# Mutating a minibinder against an NlpC family hydrolase

The target is an NlpC family cell wall-associated hydrolase from Thermoactinomycetaceae.

Target sequence: MQKMNKLIKASLLTAAFALVGTTAPLAGQADAAPAAQVADQEQSAAESFGDKIIETGEKYMGVPYKLGAEYPESGKFDCSSFTQYVFAKNGVKLPRTAEPQSKVGKEVPRSQLQKGDLVFFKLKGKEHLGIEHVGIYAGDGKLLHTWGPGGVRYDEMSDRWLDWGFVKATRVQP

Starting minibinder: MERKRRLLAEMEALTARLNKLMPKATSEDKEVFQQKVQELFAKSPSAFYLGDYEAMTEEELEEFIRVFREMERRLRQ

Predicted complex (target, then binder):
Amino acid sequence: MQKMNKLIKASLLTAAFALVGTTAPLAGQADAAPAAQVADQEQSAAESFGDKIIETGEKYMGVPYKLGAEYPESGKFDCSSFTQYVFAKNGVKLPRTAEPQSKVGKEVPRSQLQKGDLVFFKLKGKEHLGIEHVGIYAGDGKLLHTWGPGGVRYDEMSDRWLDWGFVKATRVQP
Amino acid sequence: MERKRRLLAEMEALTARLNKLMPKATSEDKEVFQQKVQELFAKSPSAFYLGDYEAMTEEELEEFIRVFREMERRLRQ
């Protein structure tokens, strides 16, 4: 309940934008403020959604990995069923596997990663298959994902296998 | 068939033990594990994904078990 109230506060910033646009037209500020407020609201909404994605994914820390696993039926995830489940809990439907997921949303340069961005990787020894792994950028160089023992966990994107394997990232919004 | 079933059961049990140990692993330990697993994929034509053990040959399963056992020993030190 308190987390929902805090998210409602972030949504109230959006509502305050609407109130500013309708109730108190100040000269100059009204002319520039609607366009700047729309851009700020779009960026703030993207950051808020990314925070929700990570908050949701953190609830499943340690859930075991198994290829092909569907959650909650199996009690386990694979890399793309984890991302699919987390995004579905936040109102966004993703395809079941990593490669199709990489075609959803807007491509984002690695230097501009934000929390909640999907990050896609190739795997050494399987390079001919293209994208074979996906995780969720969690900020501060961290990836929230699952691949093998340890289940859902954080890893550093600077870890050699992830850094080498990076293919692309996408930003998906409701 | 009996030998493969036994190897699969061993792999599953070992994976469960590693699931409990891996959250405490350092980044260096995780990097070692990832490198060894990726080397196995590079030479294992039947193994496409981690966790796809039923698709592996008995020889491939034995190699993965060896790597997982070594990682378990490393993490228990």
């Amino acid at each position: 309940m308190q987390k929902m109230n805090k998210l409602i506060k972030a949504s109230l910033l959006t509502a305050a934008f609407a109130l500013v646009g309708t109730t108190a037209p100040l000269a100059g500020q009204a002319d520039a403020a609607p366009a700047a407020q729309v851009a700020d609201q779009e960026q703030s909404a993207a950051e808020s959604f990314g925070d929700k994605i990570i908050e949701t994914g953190e609830k499943y820390m340690g859930v075991p990995y198994k290829l092909g696993a569907e959650y909650p039926e199996s009690g386990k995830f694979d890399c793309s069923s984890f991302t699919q489940y987390v995004f579905a809990k936040n109102g966004v439907k993703l395809p079941r596997t990593a490669e199709p997921q990489s075609k959803v949303g807007k491509e984002v340069p690695r230097s501009q990663l934000q929390k909640g961005d999907l990050v896609f990787f190739k795997l050494k020894g399987k390079e001919h298959l293209g994208i074979e792994h996906v995780g969720i950028y969690a900020g501060d160089g961290k990836l929230l994902h699952t691949w093998g023992p340890g289940g859902v966990r954080y890893d550093e994107m600077s870890d050699r296998w992830l850094d080498w394997g990076f293919v692309k990232a996408t930003r998906v919004q409701p | 068939m009996e030998r493969k079933r036994r190897l699969l059961a061993e792999m599953e049990a070992l994976t469960a033990r590693l699931n409990k140990l891996m959250p405490k692993a350092t980044s260096e330990d995780k990097e070692v594990f990832q490198q060894k697993v990726q080397e196995l994929f590079a030479k294992s034509p039947s193994a496409f994904y981690l966790g796809d053990y039923e698709a592996m040959t008995e020889e491939e399963l034995e190699e993965f078990i060896r790597v997982f056992r070594e990682m378990e020993r490393r993490l228990r030190q």

All structures here are models, and every effect on binding is a computed estimate that has not been tested experimentally.

## Helix 1 and the target's Pro149 loop

The first trial makes the mutation Leu18Ile in the binder's helix 1, where leucine rests against target Pro149. Predicted binding is reduced, and the starting design remains the parent sequence. The variant has no reliably modeled position on the target. Isoleucine is just as hydrophobic but branches nearer the backbone, which may suit the helix or the proline contact less well.

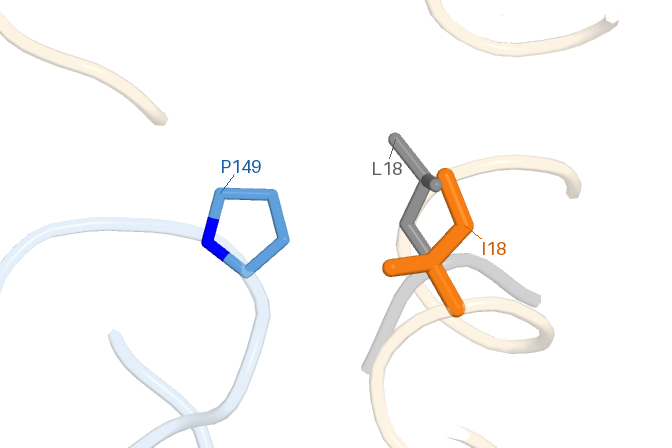
Leu18Ile beside target Pro149, with the old side chain gray, the new one orange and target residues blue. These views use one predicted model apiece and draw its polar contacts as dashes; the description keeps to bonds found in a majority of the models.

The next trial combines Asn19Leu and Met22His. Binder Asn19 hydrogen-bonds to the backbone of target Gly150, while Met22 lies against target Pro149 and Gly150. The pair is predicted to impair binding severely and is discarded. No dependable pose emerges. Leucine's side chain cannot hydrogen-bond, and histidine is more polar and less pliable than methionine, so either could be responsible.

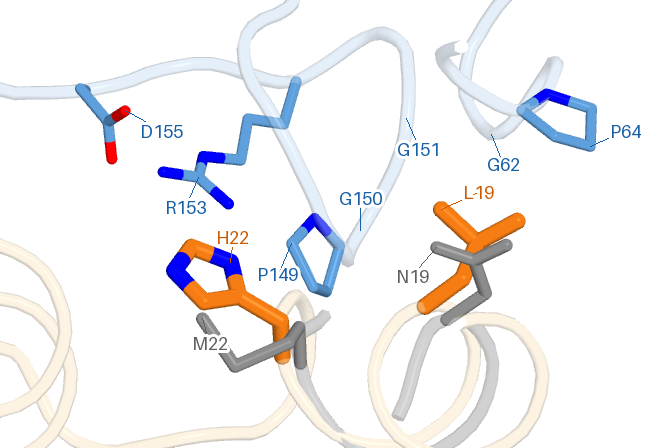
Asn19Leu and Met22His overlaid on the parent's pose, near target Pro149, Gly150 and Gly151.

## Helix 2 and the loop that follows it

Ser27Asp and Phe41Asp both fall in helix 2. The serine only grazes target Glu156 and Asp159, whereas the phenylalanine packs against target Lys126 and Trp147. This variant comes out behind in the prediction and is dropped. Its placement is uncertain. One aspartate may be repelled by the acidic neighbors and the other removes an aromatic surface, but their effects cannot be separated.

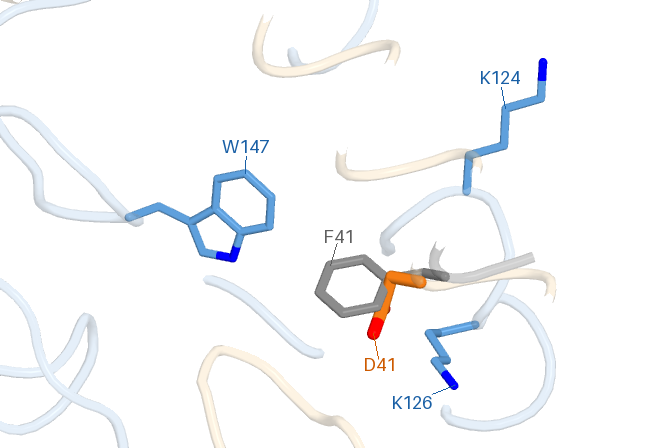
Phe41Asp overlaid on the parent's pose, with target Lys124, Lys126 and Trp147.

Leu50Lys changes a binder loop residue that sits against target Trp147 and Gly148. The mutation is predicted to diminish binding, so leucine stays. The model cannot settle on a bound arrangement, perhaps because a charged group is costly to bury against this largely nonpolar patch.

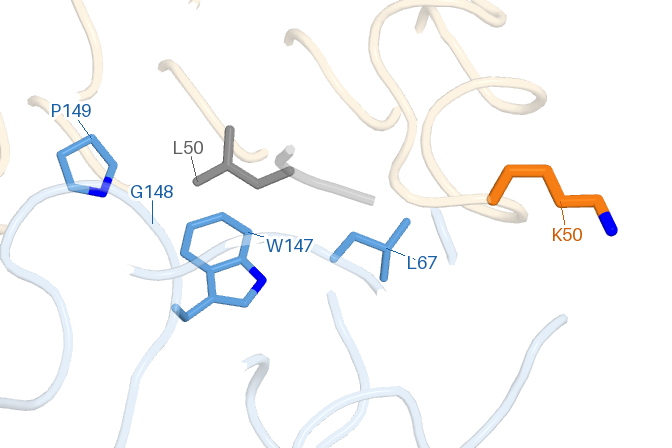
Leu50Lys overlaid on the parent's pose, among target Leu67, Trp147, Gly148 and Pro149.

Back in helix 2, Val37Ala shortens another side chain touching target Trp147. It is predicted to be damaging, and the parent sequence stands. No trustworthy pose is found. Alanine generally favors helices, so lost packing against the tryptophan ring is a likelier cause than a weakened helix.

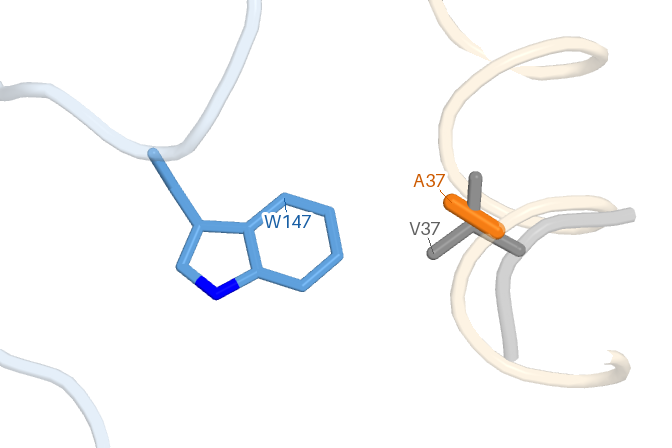
Val37Ala overlaid on the parent's pose, next to target Trp147.

Phe48Tyr and Asp52Glu are tried together in the binder's loop. Phe48 brushes target Lys126 and Leu129, and Asp52 leans on target Leu67. Predicted binding is essentially unchanged, and neither mutation is kept. Tyr48 makes fuller contact with its two neighbors, while Glu52 retains only a light touch on Leu67. The changes may offset each other, or both may matter little.

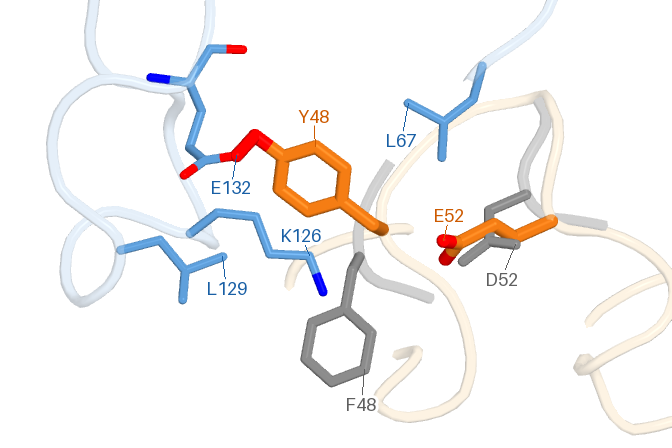
Phe48Tyr and Asp52Glu with target Leu67, Lys126, Leu129 and Glu132.

## The middle of helix 2 and its neighbors

Gln34Ser shortens a binder side chain that lies against target Trp147 and Trp161. The mutation is predicted to boost binding greatly, and the variant becomes the parent sequence. Ser34 still touches Trp161 and now hydrogen-bonds to target Arg153. Along the helix, binder Gln35, Gln38 and Ala42 gain packing against target Arg160, Trp161 and Lys124 respectively, although Glu31 loses its packing on Arg160 and Gln38 on Lys124. The smaller residue probably lets the helix seat more comfortably against the tryptophans.

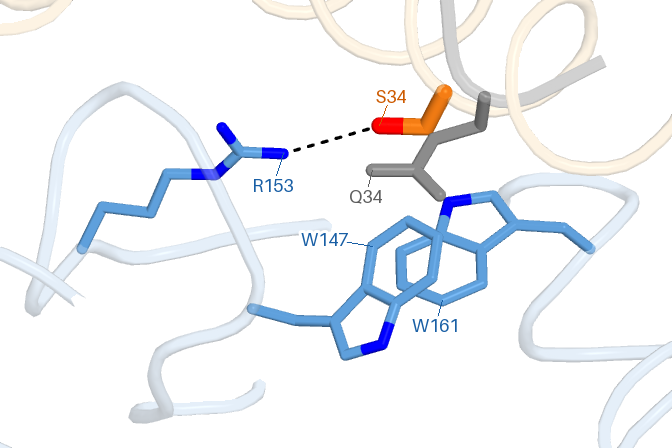
Gln34Ser with target Trp147, Arg153 and Trp161.

Gln38Glu follows. In the new parent, binder Gln38 hydrogen-bonds to the backbone of target Lys124 and contacts Trp147 and Trp161. Predicted binding is sharply reduced, so glutamine is retained. The complex can no longer be modeled with confidence. Glutamate has nearly the same shape, but it lacks the amide's hydrogen-bond donor and brings a charge that may be hard to shelter between aromatic rings.

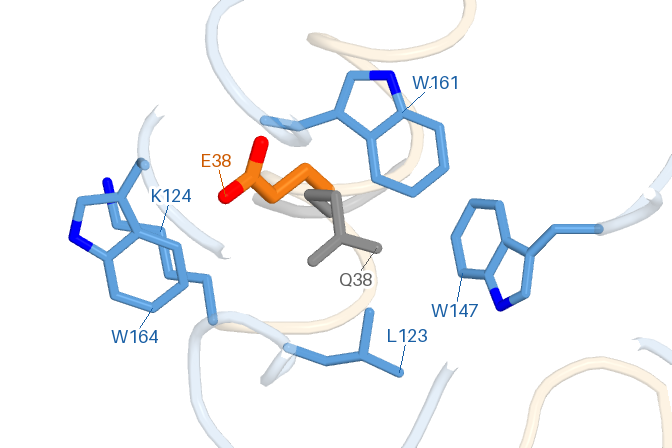
Gln38Glu overlaid on the parent's pose, near target Lys124, Trp147 and Trp161.

Phe33Tyr and Ala42Ile enlarge two helix 2 residues, which touch target Pro149 and Lys124 respectively. The variant comes out far behind in the prediction and is set aside. Its binding mode is unclear. Either the added hydroxyl or the bulkier isoleucine could crowd a close fit.

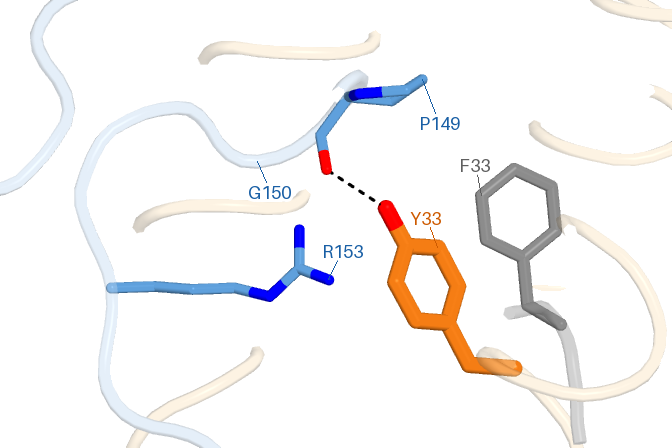
Phe33Tyr with target Pro149, Gly150 and Arg153.

Another trial pairs Asn19Asp with Gln35Trp. Binder Asn19 bonds to the backbone of target Gly150, and Gln35 rests on target Arg160. Together they are predicted to improve binding, and both enter the parent sequence. Asp19 preserves the hydrogen bond, while Trp35 spreads across target Lys124, Arg160 and Trp161. Binder Glu31 and Gln38 regain their lost packing, though Ser44 loses a backbone hydrogen bond to target Lys126. The broad indole ring plausibly helps, but neither mutation is tested alone.

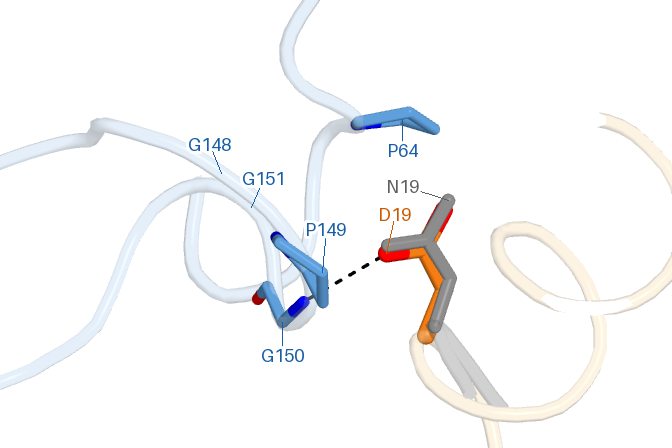
Asn19Asp beside target Pro64 and the loop from Gly148 to Gly151.

## The charged patch along helix 2

Lys30Arg is combined with the loop mutation Ala47Arg. Binder Lys30 packs against target Arg153, hydrogen-bonds to the backbone of Tyr154 and forms a salt bridge with Asp155. Binder Ala47 makes a backbone hydrogen bond to target Lys126. The combination is predicted to impair binding and is not kept. Arg30 holds the salt bridge but loses the Tyr154 bond and puts its charge close to Arg153. Arg47 finds no lasting partner, and binder Ser34 loses its bond to Arg153. Both sites may contribute.

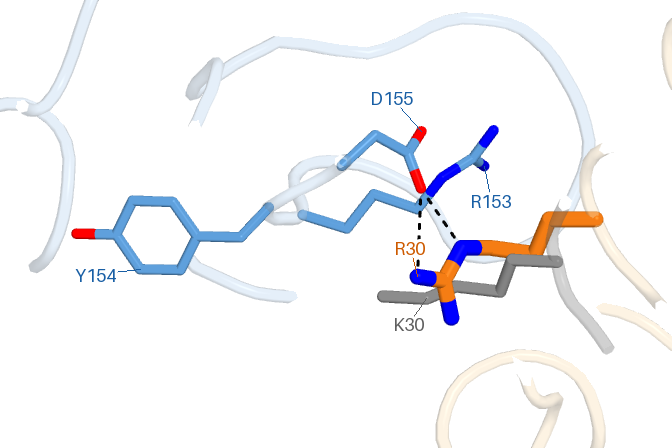
Lys30Arg with target Arg153, Tyr154 and Asp155.

Glu31Met replaces a binder residue that contacts target Asp159 and engages Arg160 through both a salt bridge and a hydrogen bond to its backbone. Predicted binding is reduced, leaving the parent sequence as it was. Methionine still lies against both residues but makes neither polar interaction, suggesting that packing alone is insufficient here.

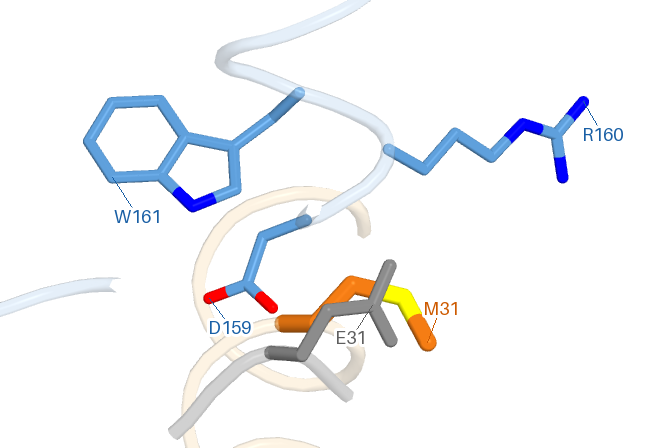
Glu31Met with target Asp159, Arg160 and Trp161.

## Around target Pro149

Phe33Trp enlarges the binder ring that rests on target Pro149. It is predicted to be damaging and is dropped. Tryptophan keeps the proline contact, but hydrogen bonds from binder Ser34 to target Arg153 and from the Phe41 backbone to target Lys126 disappear. The larger ring may nudge helix 2 out of place, consistent with the earlier variant containing Tyr33.

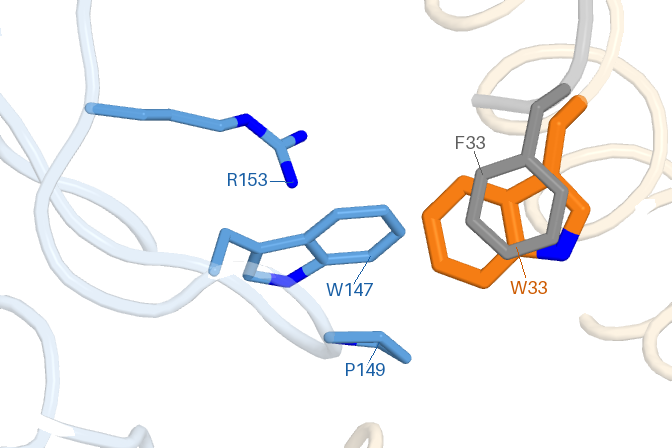
Phe33Trp with target Trp147, Pro149 and Arg153.

Asp19Val alters the binder side chain bonded to the backbone of target Gly150. The mutation is predicted to diminish binding drastically, so aspartate stays. No convincing pose remains. Asparagine and aspartate both make this bond, whereas valine and the earlier leucine cannot, which points to a need for a polar group. Valine's low helix propensity may add to the cost.

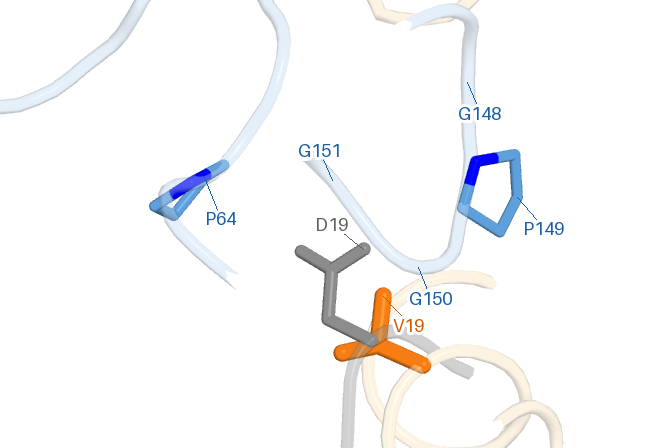
Asp19Val beside target Pro64 and the loop from Gly148 to Gly151.

## Contacts with the target's lysine loop

Phe48Val removes a ring from the binder's loop, where it now packs against target Lys126. This is predicted to be advantageous, and the variant becomes the parent sequence. Valine only skims target Lys126, Leu129 and Glu132. Elsewhere, binder Thr15 reaches target Pro149 and Ser34 meets Trp147, while Trp35 and Gln38 lose contact with target Lys124. The local contacts do not explain the gain, though a smaller residue may let the whole binder settle differently.

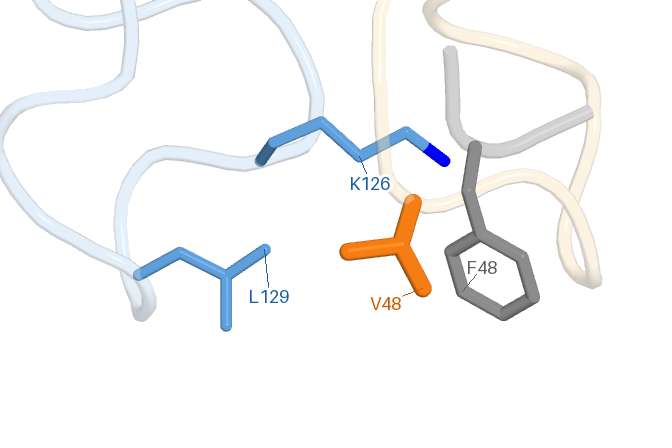
Phe48Val with target Lys126 and Leu129.

Glu39Asp shortens a helix 2 residue that forms a salt bridge with target Lys124. The mutation is predicted to be tolerated but brings no clear gain, so glutamate is kept. Aspartate makes the same bridge, probably because the flexible lysine can adjust its reach.

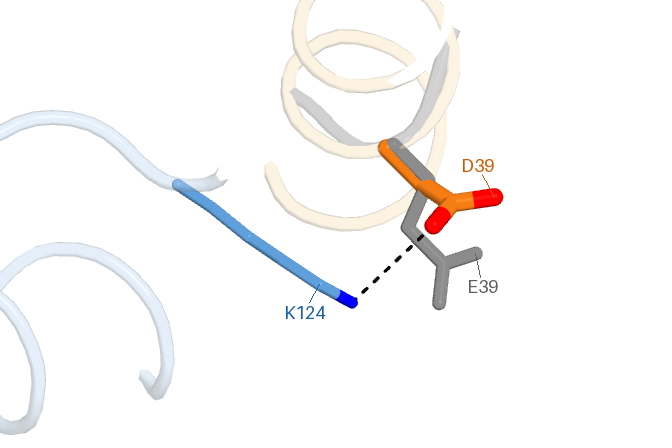
Glu39Asp with target Lys124.

## The target strand from Arg153 to Asp155

Lys30Arg is now tried alone. The binder's lysine still packs against target Arg153, near its like charge, and bonds to the Tyr154 backbone and to Asp155. The variant comes out far behind in the prediction and is discarded. Arginine keeps the salt bridge but loses the packing and the backbone bond, and binder Glu39 loses its bridge to target Lys124. Both Arg30 variants forfeit the Tyr154 bond, suggesting that lysine's compact tip fits where a broad guanidinium group does not.

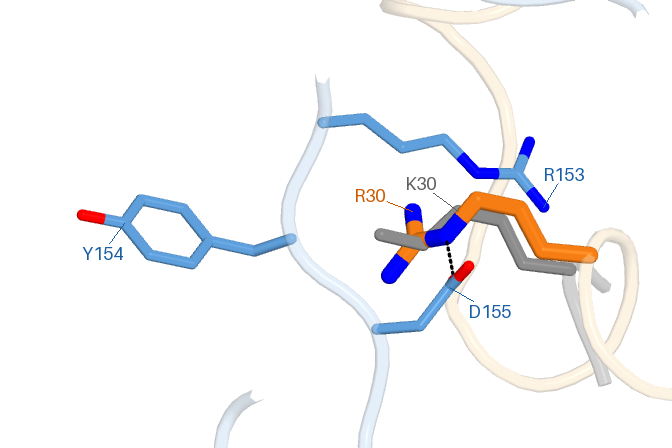
Lys30Arg alone, with target Arg153, Tyr154 and Asp155.

## The resulting design

The best design carries Asn19Asp, Gln34Ser, Gln35Trp and Phe48Val. Its predicted binding is greatly improved over the start, and its interface is modeled with confidence.

Final minibinder: MERKRRLLAEMEALTARLDKLMPKATSEDKEVFSWKVQELFAKSPSAVYLGDYEAMTEEELEEFIRVFREMERRLRQ

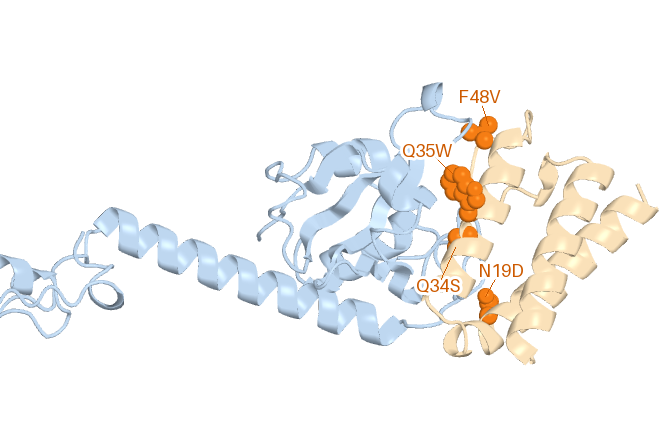
The final complex, with the target pale blue, the binder pale orange and side chains that differ from the start shown as orange spheres.

## What this target wants from a binder

Around target Pro149 and Gly150, the predictions favor closely fitted nonpolar side chains, supplied by binder Leu18, Met22, Phe33 and Phe68. Position 19 needs a short polar residue, aspartate or asparagine, that can bond to the Gly150 backbone.

Against target Trp147 and Trp161, they favor a small residue at binder position 34, valine at 37 and a neutral amide at 38. Tryptophan at 35, covering target Arg160 and Trp161, is supported only together with Asp19. In the binder's loop, leucine is preferred to lysine at 50 and valine to phenylalanine at 48.

The favored charge pairs are binder Lys30 with target Asp155 and binder Glu31 with target Arg160, each reinforced by a hydrogen bond to the target backbone. Either acidic residue serves at binder position 39, opposite target Lys124.

The predictions argue against nonpolar replacements at binder positions 19 and 31, charges at 38 and 50, a larger ring at 33 and less bulk at 37. Even conservative swaps such as Leu18Ile and Lys30Arg are disfavored, so shape and hydrogen-bond geometry appear to matter as much as chemical class.